The target is an FHA domain-containing protein from Salipaludibacillus, possibly just one domain of it.

Target sequence: MGLDMYLIKKDLVEPDQISNEHVVLYWRKANQIHHWFVTNIQEGVDECGMFEVTFQDLTKLYHCCRSVLRQNERAPYLLPTKEGFFFGSTEYDQYFFYEIKRTKVELRNLLATFDFNKEKLYYTSWW

Starting binder sequence: DDEDDDEEKEYAIRLLERRRRRAPPEERRPIEAMLELLRSGPPGDRRARLAAIKARFPTDSEEIRQLFEFLFVFLD

Predicted complex (target, then binder):
Amino acid sequence: MGLDMYLIKKDLVEPDQISNEHVVLYWRKANQIHHWFVTNIQEGVDECGMFEVTFQDLTKLYHCCRSVLRQNERAPYLLPTKEGFFFGSTEYDQYFFYEIKRTKVELRNLLATFDFNKEKLYYTSWW
Amino acid sequence: DDEDDDEEKEYAIRLLERRRRRAPPEERRPIEAMLELLRSGPPGDRRARLAAIKARFPTDSEEIRQLFEFLFVFLD
């Protein structure tokens, strides 16, 4: 039970239809990252939908992560936590920053290697 | 801070070195120019210098185009 989050390379109608071969990036209870997607990609709608994300979108998230890692005190302003049912801790602690670092590294690789001209990426969550 | 920027620069350099090793001869010149940009002295105006490199090497190569896009991400 709790927040599951995915970047996938296929438009899936329901998250329970997601297979490992389509998952590009996965998060569990990374509520600050989910909040970023809700705010910047989903226009505030948080109803377990599916939303296309672009190279430019992921570049913005990458820079947010990078900025927070450069100056940790900016975390509540750039990547604020979000409360929700089983969304995980909203503390700005070592686990928060670990997740930001992992996200930065994964997005860096994705931006360097994924062919956005051949395939599309979608963000979806299940909670 | 400087540690995070060093990590990103090192990643970019190693990526470019890997791509250069497998690149056909016509693709090596732009990759070498990108490497020189990352390795050369003061960081000032790196985005403008990257744009100039891109203009010097017009290409149909998707791999080279992707490398330029990627580097523009890292040269904040």

All structures and binding effects described here are inferred by computation, not measured.

The first step edits the binder's Glu8 to Asp and Phe74 to Arg. Predicted affinity falls far below that of the starting design, which remains the current lead. Glu8, in helix 1, hydrogen-bonds to the target's Tyr62 and pairs with its Lys104 and Arg108, while the backbone of Phe74, in helix 4, bonds to target Arg66. The variant has no reliable placement. Asp keeps its charge, but the new Arg may be repelled by this basic surface.

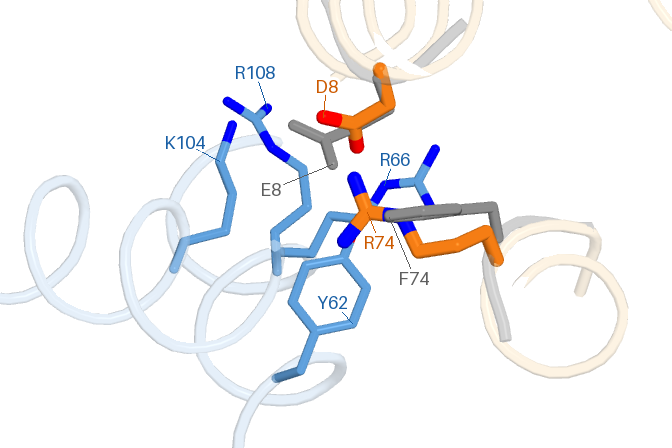
Glu8 to Asp and Phe74 to Arg, overlaid on the earlier pose near target Tyr62, Arg66, Lys104 and Arg108, with old side chains gray, new ones orange and target residues blue. Only one of the repeated predictions is pictured each time, with dashes for its possible hydrogen bonds; a bond that most other predictions lack is treated as absent in the text.

Carrying Tyr11 to Phe and Phe74 to Asp, the design is probably a far weaker binder than the current lead. Tyr11, in helix 1, rests against target Arg108 and hydrogen-bonds to Asn109. Phe keeps the ring without the hydroxyl, whereas Asp74 replaces a hydrophobe with a charge. No dependable complex emerges, and a second failure involving 74 hints that it needs a nonpolar side chain.

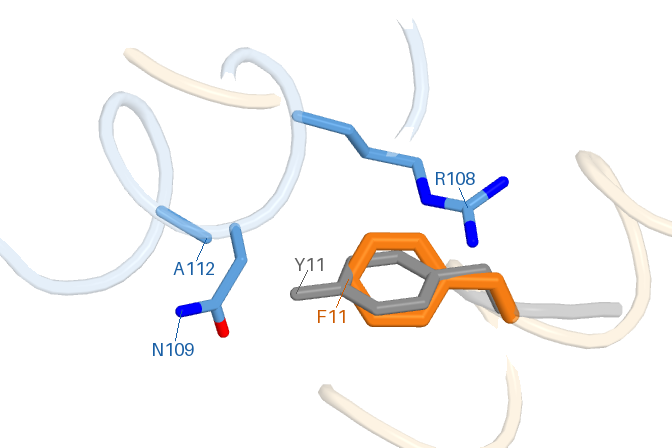
Tyr11 to Phe, overlaid on the earlier pose beside target Arg108, Asn109 and Ala112.

Editing Asp5 to Met and Leu15 to Phe, both in helix 1, likely disfavors complex formation strongly. Met cannot make Asp5's salt bridges to target Arg66 and Arg70, and Phe adds bulk where Leu15 only grazes target Ala112. Crowding is one possible cause, but the uncertain model cannot separate the edits.

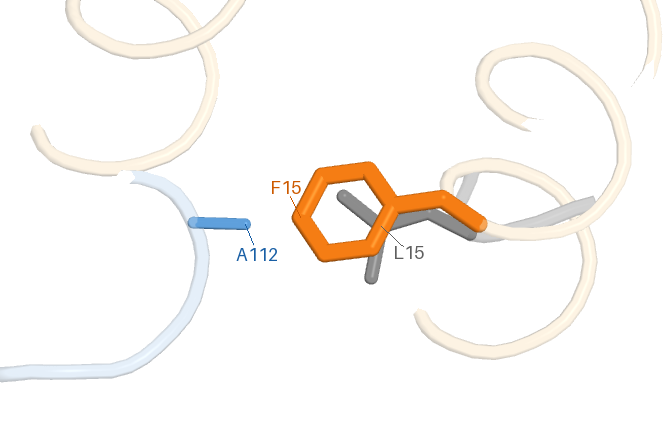
Leu15 to Phe, overlaid on the earlier pose beside target Ala112.

If you edit Asp4 to Pro, Glu69 to Ile, Val73 to Ala and Asp76 to Glu, predicted binding goes down sharply. In the current lead, Asp4 pairs with target Arg66 and Lys104, Glu69 leans on target Phe55, and the terminal Asp76 brushes target His63. Val73 nestles among the target's Phe55, Thr59 and Tyr62. Ala could leave a gap there, and Pro could disturb helix 1, though without a trustworthy pose neither can be singled out.

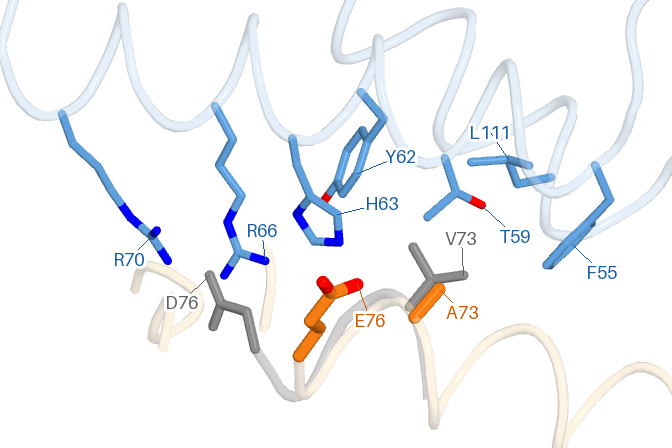
Val73 to Ala and Asp76 to Glu, overlaid on the earlier pose near target Phe55, Thr59, Tyr62 and His63.

Glu8 to Asp with Phe70 to Val registers a rise in predicted affinity, and this design becomes the current lead. Asp8 keeps the bonds to target Tyr62, Lys104 and Arg108 and adds a salt bridge to target Arg66. In helix 4, Val70 gives up target Arg108, keeps Ala112 and reaches Phe55. The binder's Arg19 gains a bond to the target's Ala112 backbone, while Asp4 trades target Lys104 for Leu69. Smaller side chains may let the helices seat better. Since Asp8 is accepted here, Arg74 looks the likelier problem in the first step.

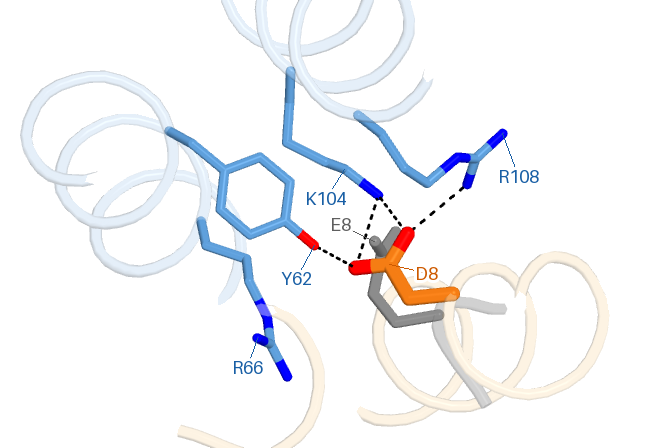
Glu8 to Asp among target Tyr62, Arg66, Lys104 and Arg108.

With Asp4 to Asn and Phe74 to Ile, predicted affinity improves over the current lead, and both edits carry forward. Asp4 had come to pair with target Lys101; Asn hydrogen-bonds to that lysine and lies against it and Leu69. Ile74 keeps the backbone bond to target Arg66 but loses the ring's contacts with Tyr62 and Arg108. The binder's Gln66 and Val70 now engage target Leu111, although Val73 loses its backbone bond to target His63. A compact hydrophobe at 74 may allow helix 4 to settle differently.

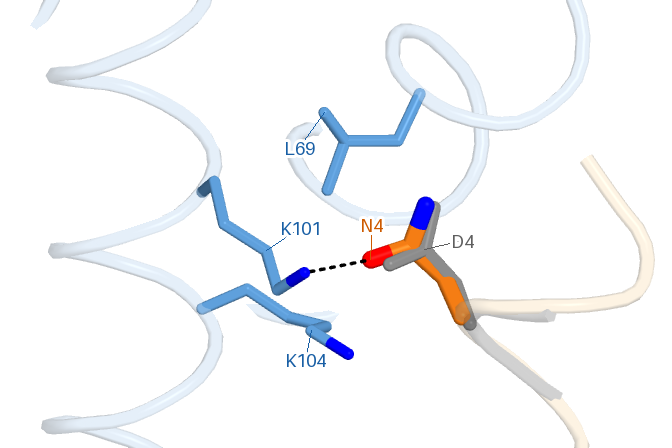
Asp4 to Asn beside target Leu69, Lys101 and Lys104.

Carrying Asp8 to Ser and Gln66 to Tyr, the design probably binds far more weakly than the current lead, and its placement is uncertain. Ser removes the charge that holds target Lys104 and Arg108. The binder's Gln66, in helix 4, bonds to the backbone of target Leu111 and Phe114, which a rigid ring may struggle to do. Either loss could be responsible.

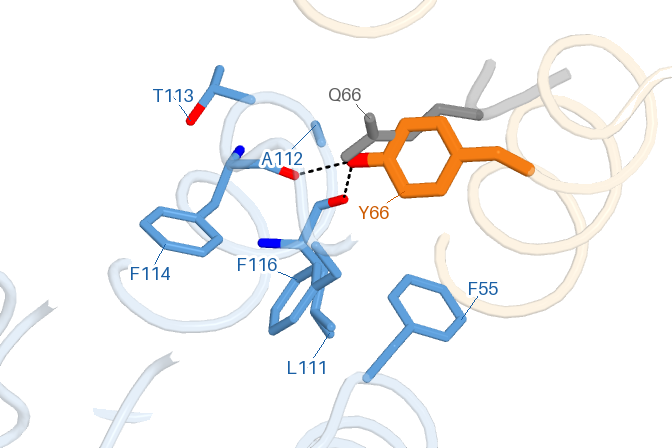
Gln66 to Tyr near target Leu111, Ala112, Thr113 and Phe114.

Asp1 to Arg with Tyr11 to Glu likely works heavily against complex formation. The N-terminal Asp1 only skims target Leu69 and Arg70, but Tyr11 covers the target's Arg108, Asn109 and Ala112. No convincing pose results. Glu might seem a natural partner for arginine, yet it lacks the ring's broad surface, and Arg1 adds positive charge near a basic patch.

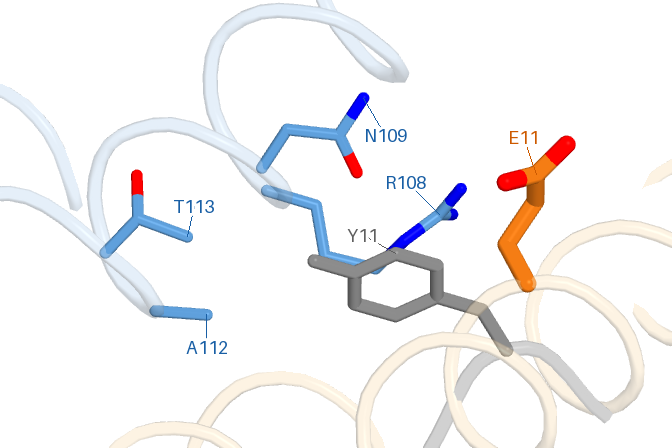
Tyr11 to Glu beside target Arg108, Asn109 and Ala112.

If you edit Asp1 to Asn and Ile74 to Arg, binding is expected to drop steeply. The model cannot place this variant with confidence. Asp1 has little contact to lose, so suspicion again falls on Arg74, which would bring its charge close to the target's Arg66, Lys104 and Arg108.

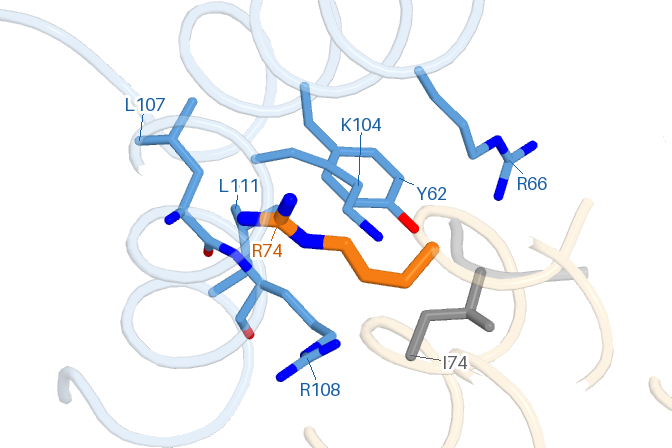
Ile74 to Arg, overlaid on the earlier pose near target Tyr62, Arg66, Lys104 and Arg108.

Lys9 to Ile with Gln66 to Arg moves predicted affinity up, giving a new current lead. Position 9, in helix 1, makes no lasting target contact before or after. The binder's Arg66 keeps the bond to the target's Phe114 backbone, exchanges Leu111 for Thr113 and lies against Asp115. Its long hydrogen-bond donor plausibly suits the carbonyls at the end of this target helix, though Ile9 may help indirectly. Val73 regains its bond to target His63, while Tyr11 loses its bond to target Asn109.

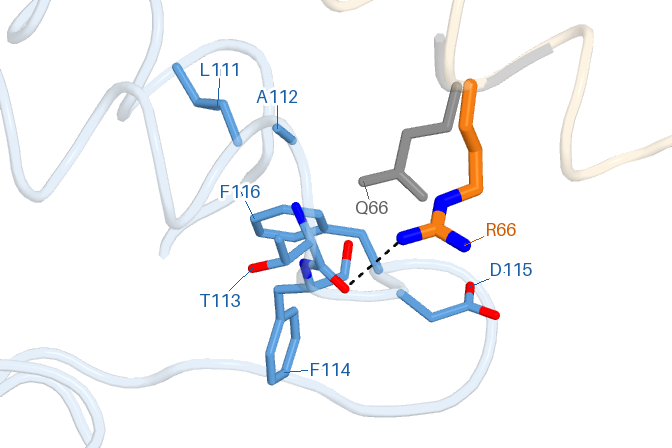
Gln66 to Arg beside target Thr113, Phe114 and Asp115.

After Asp2 to Asn, Glu36 to Asp, Arg47 to Tyr and Arg56 to Glu, computed affinity improves over the current lead, and all four edits are kept. Asn2 comes into glancing contact with target Leu69 and Arg70, and Asn4 settles against that leucine. The other three, in helices 2 and 3, make no steady target contact. These contacts hardly explain the gain; a more negative overall charge might complement the basic site.

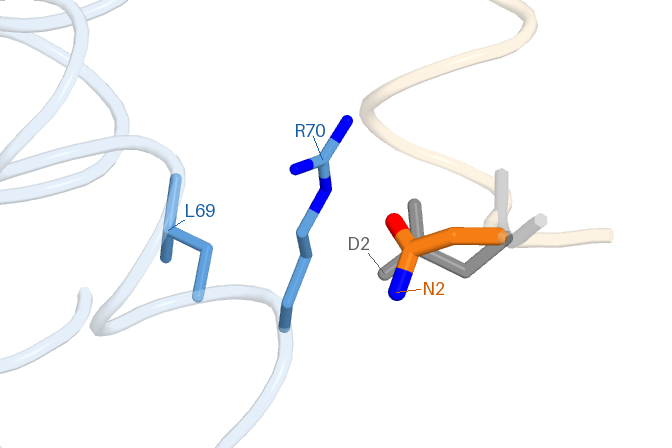
Asp2 to Asn near target Leu69 and Arg70.

Carrying Asp8 to His and Asp76 to Gly, the design is probably a much weaker binder than the current lead, with no credible pose. His is bulkier and cannot replace Asp8's salt bridges to target Lys104 and Arg108. Gly removes the side chain that now rests on target His63. As with Ser8, losing the acid at 8 is a plausible cause.

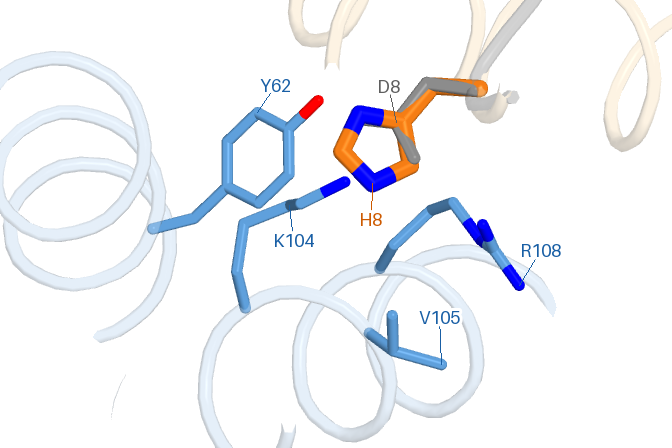
Asp8 to His, overlaid on the earlier pose among target Tyr62, Lys104 and Arg108.

Arg18 to Glu with Asp76 to Gln likely leaves complex formation about the same, so the current lead stands. Neither residue at 18, in helix 1, holds on to the target. Gln76 preserves both the contact with target His63 and the backbone bond to target Arg66, suggesting that side-chain charge is dispensable at this terminus.

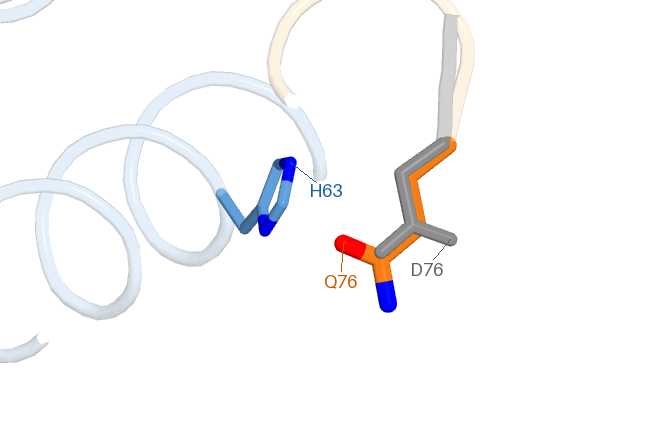
Asp76 to Gln beside target His63.

If you edit Asn2 to Asp and Ile74 to Thr, predicted binding goes far down and the pose becomes unreliable. Asp2 was present in earlier leads, which points toward Thr74. Ile74 bonds to target Arg66 through its backbone, which Thr shares, so the side chain seems to matter too. Thr is branched like Ile, but smaller and polar.

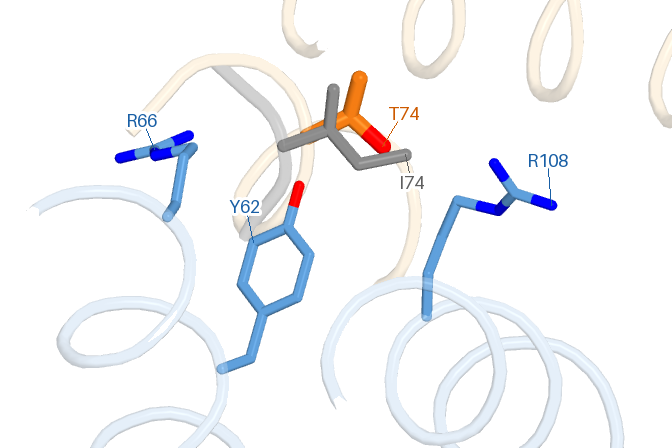
Ile74 to Thr, overlaid on the earlier pose near target Tyr62, Arg66 and Arg108.

Tyr11 to Ala with Glu69 to Leu registers a fall in predicted affinity and is not kept. Ala11 still touches target Arg108 but no longer reaches Asn109 or Ala112. Leu69 sits more firmly on target Phe55 than Glu did, and the binder's Arg66 and Ile74 add contacts. However, Asp8 loses packing against target Lys104, and the binder's Arg66 loses its bond to target Thr113. The gains apparently cannot offset these losses and the missing ring.

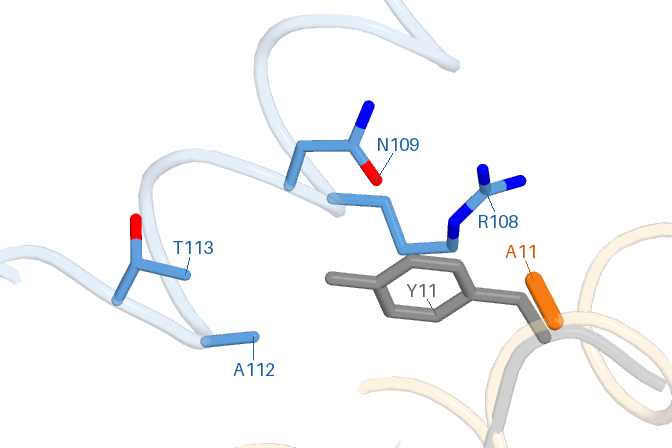
Tyr11 to Ala beside target Arg108, Asn109 and Ala112.

With Asp5 to Tyr and Tyr11 to Phe, predicted affinity is roughly retained, and the current lead is unchanged. Phe11 covers the same target residues, Arg108, Asn109 and Ala112, so the ring seems to matter more than the hydroxyl. Tyr5 forfeits the salt bridge to target Arg70 and only brushes target Arg66, perhaps offset by new contacts from Asn2 to target Arg70 and from Asn4 and Glu7 to target Lys104. This casts more suspicion on Asp74 and Phe15 in the second and third steps.

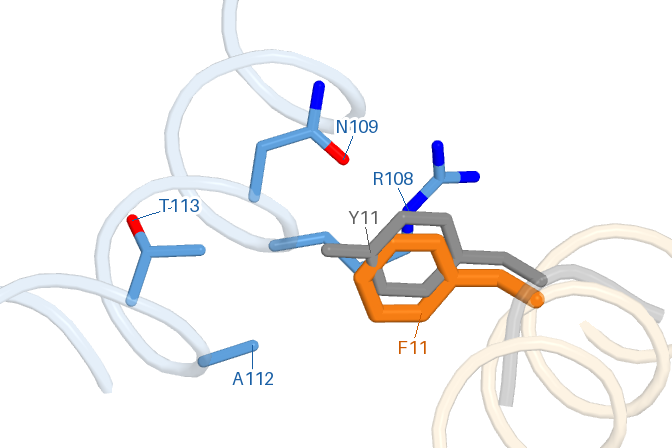
Tyr11 to Phe against target Arg108, Asn109 and Ala112.

Carrying Glu7 to Arg, Leu15 to Trp, Arg66 to Asn and Glu69 to Asp, the design probably binds far less well than the current lead. Arg7 turns a salt bridge with target Lys101 into likely repulsion, Trp15 may crowd target Ala112, and Asn66 may fall short of target Thr113 and Asp115. Asp69 shortens a side chain that scarcely meets target Phe55. With no dependable pose, the blame cannot be divided.

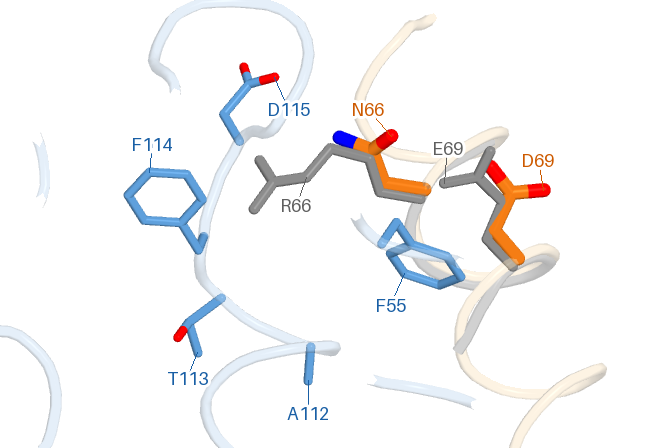
Arg66 to Asn and Glu69 to Asp, overlaid on the earlier pose near target Phe55, Thr113 and Asp115.

Asn4 to Asp with Glu7 to Lys likely disfavors complex formation severely, and no reliable pose is found. Both original side chains engage target Lys101, Asn4 by a hydrogen bond and Glu7 by a salt bridge. Earlier leads accommodated Asp4, so the charge reversal at 7 is the likelier cause.

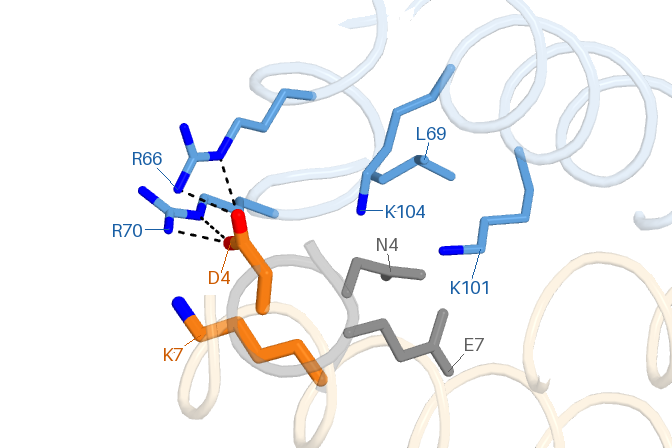
Asn4 to Asp and Glu7 to Lys near target Leu69, Lys101 and Lys104.

The best design is the lead from the eleventh step, combining its edits with those of the fifth, sixth and tenth. It is predicted to bind far better than the starting design, through a confidently modelled interface.

Final binder sequence: DNENDDEDIEYAIRLLERRRRRAPPEERRPIEAMLDLLRSGPPGDRYARLAAIKAEFPTDSEEIRRLFEVLFVILD

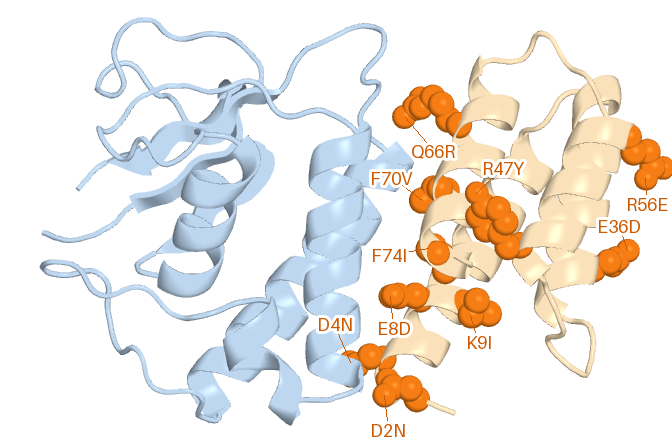
The final complex, with the target pale blue, the binder pale orange and side chains that differ from the start as orange spheres.

Although every step combines edits, the predictions favor a consistent pattern. In the binder's helix 1, they favor acids at 7 and 8, facing the target's Lys101, Lys104 and Arg108, with Asp8 also bonding to Tyr62. Asn suits position 4 beside target Leu69 and Lys101, and an aromatic ring suits 11, over target Arg108, Asn109 and Ala112. The salt bridge from Asp5 appears replaceable.

In helix 4, the predictions favor compact hydrophobes: Val70 against target Leu111 and Ala112, Val73 against target Phe55, Thr59 and Tyr62, and Ile74, whose backbone bonds to target Arg66. Binder position 66 suits a long donor such as Arg, reaching target Thr113 and Asp115, while 76 accepts Asp or Gln beside target His63. The predictions argue against positive charge at 7, losing the acid at 8 or the ring at 11, polar or charged residues at 74 and, more tentatively, large aromatics at 15.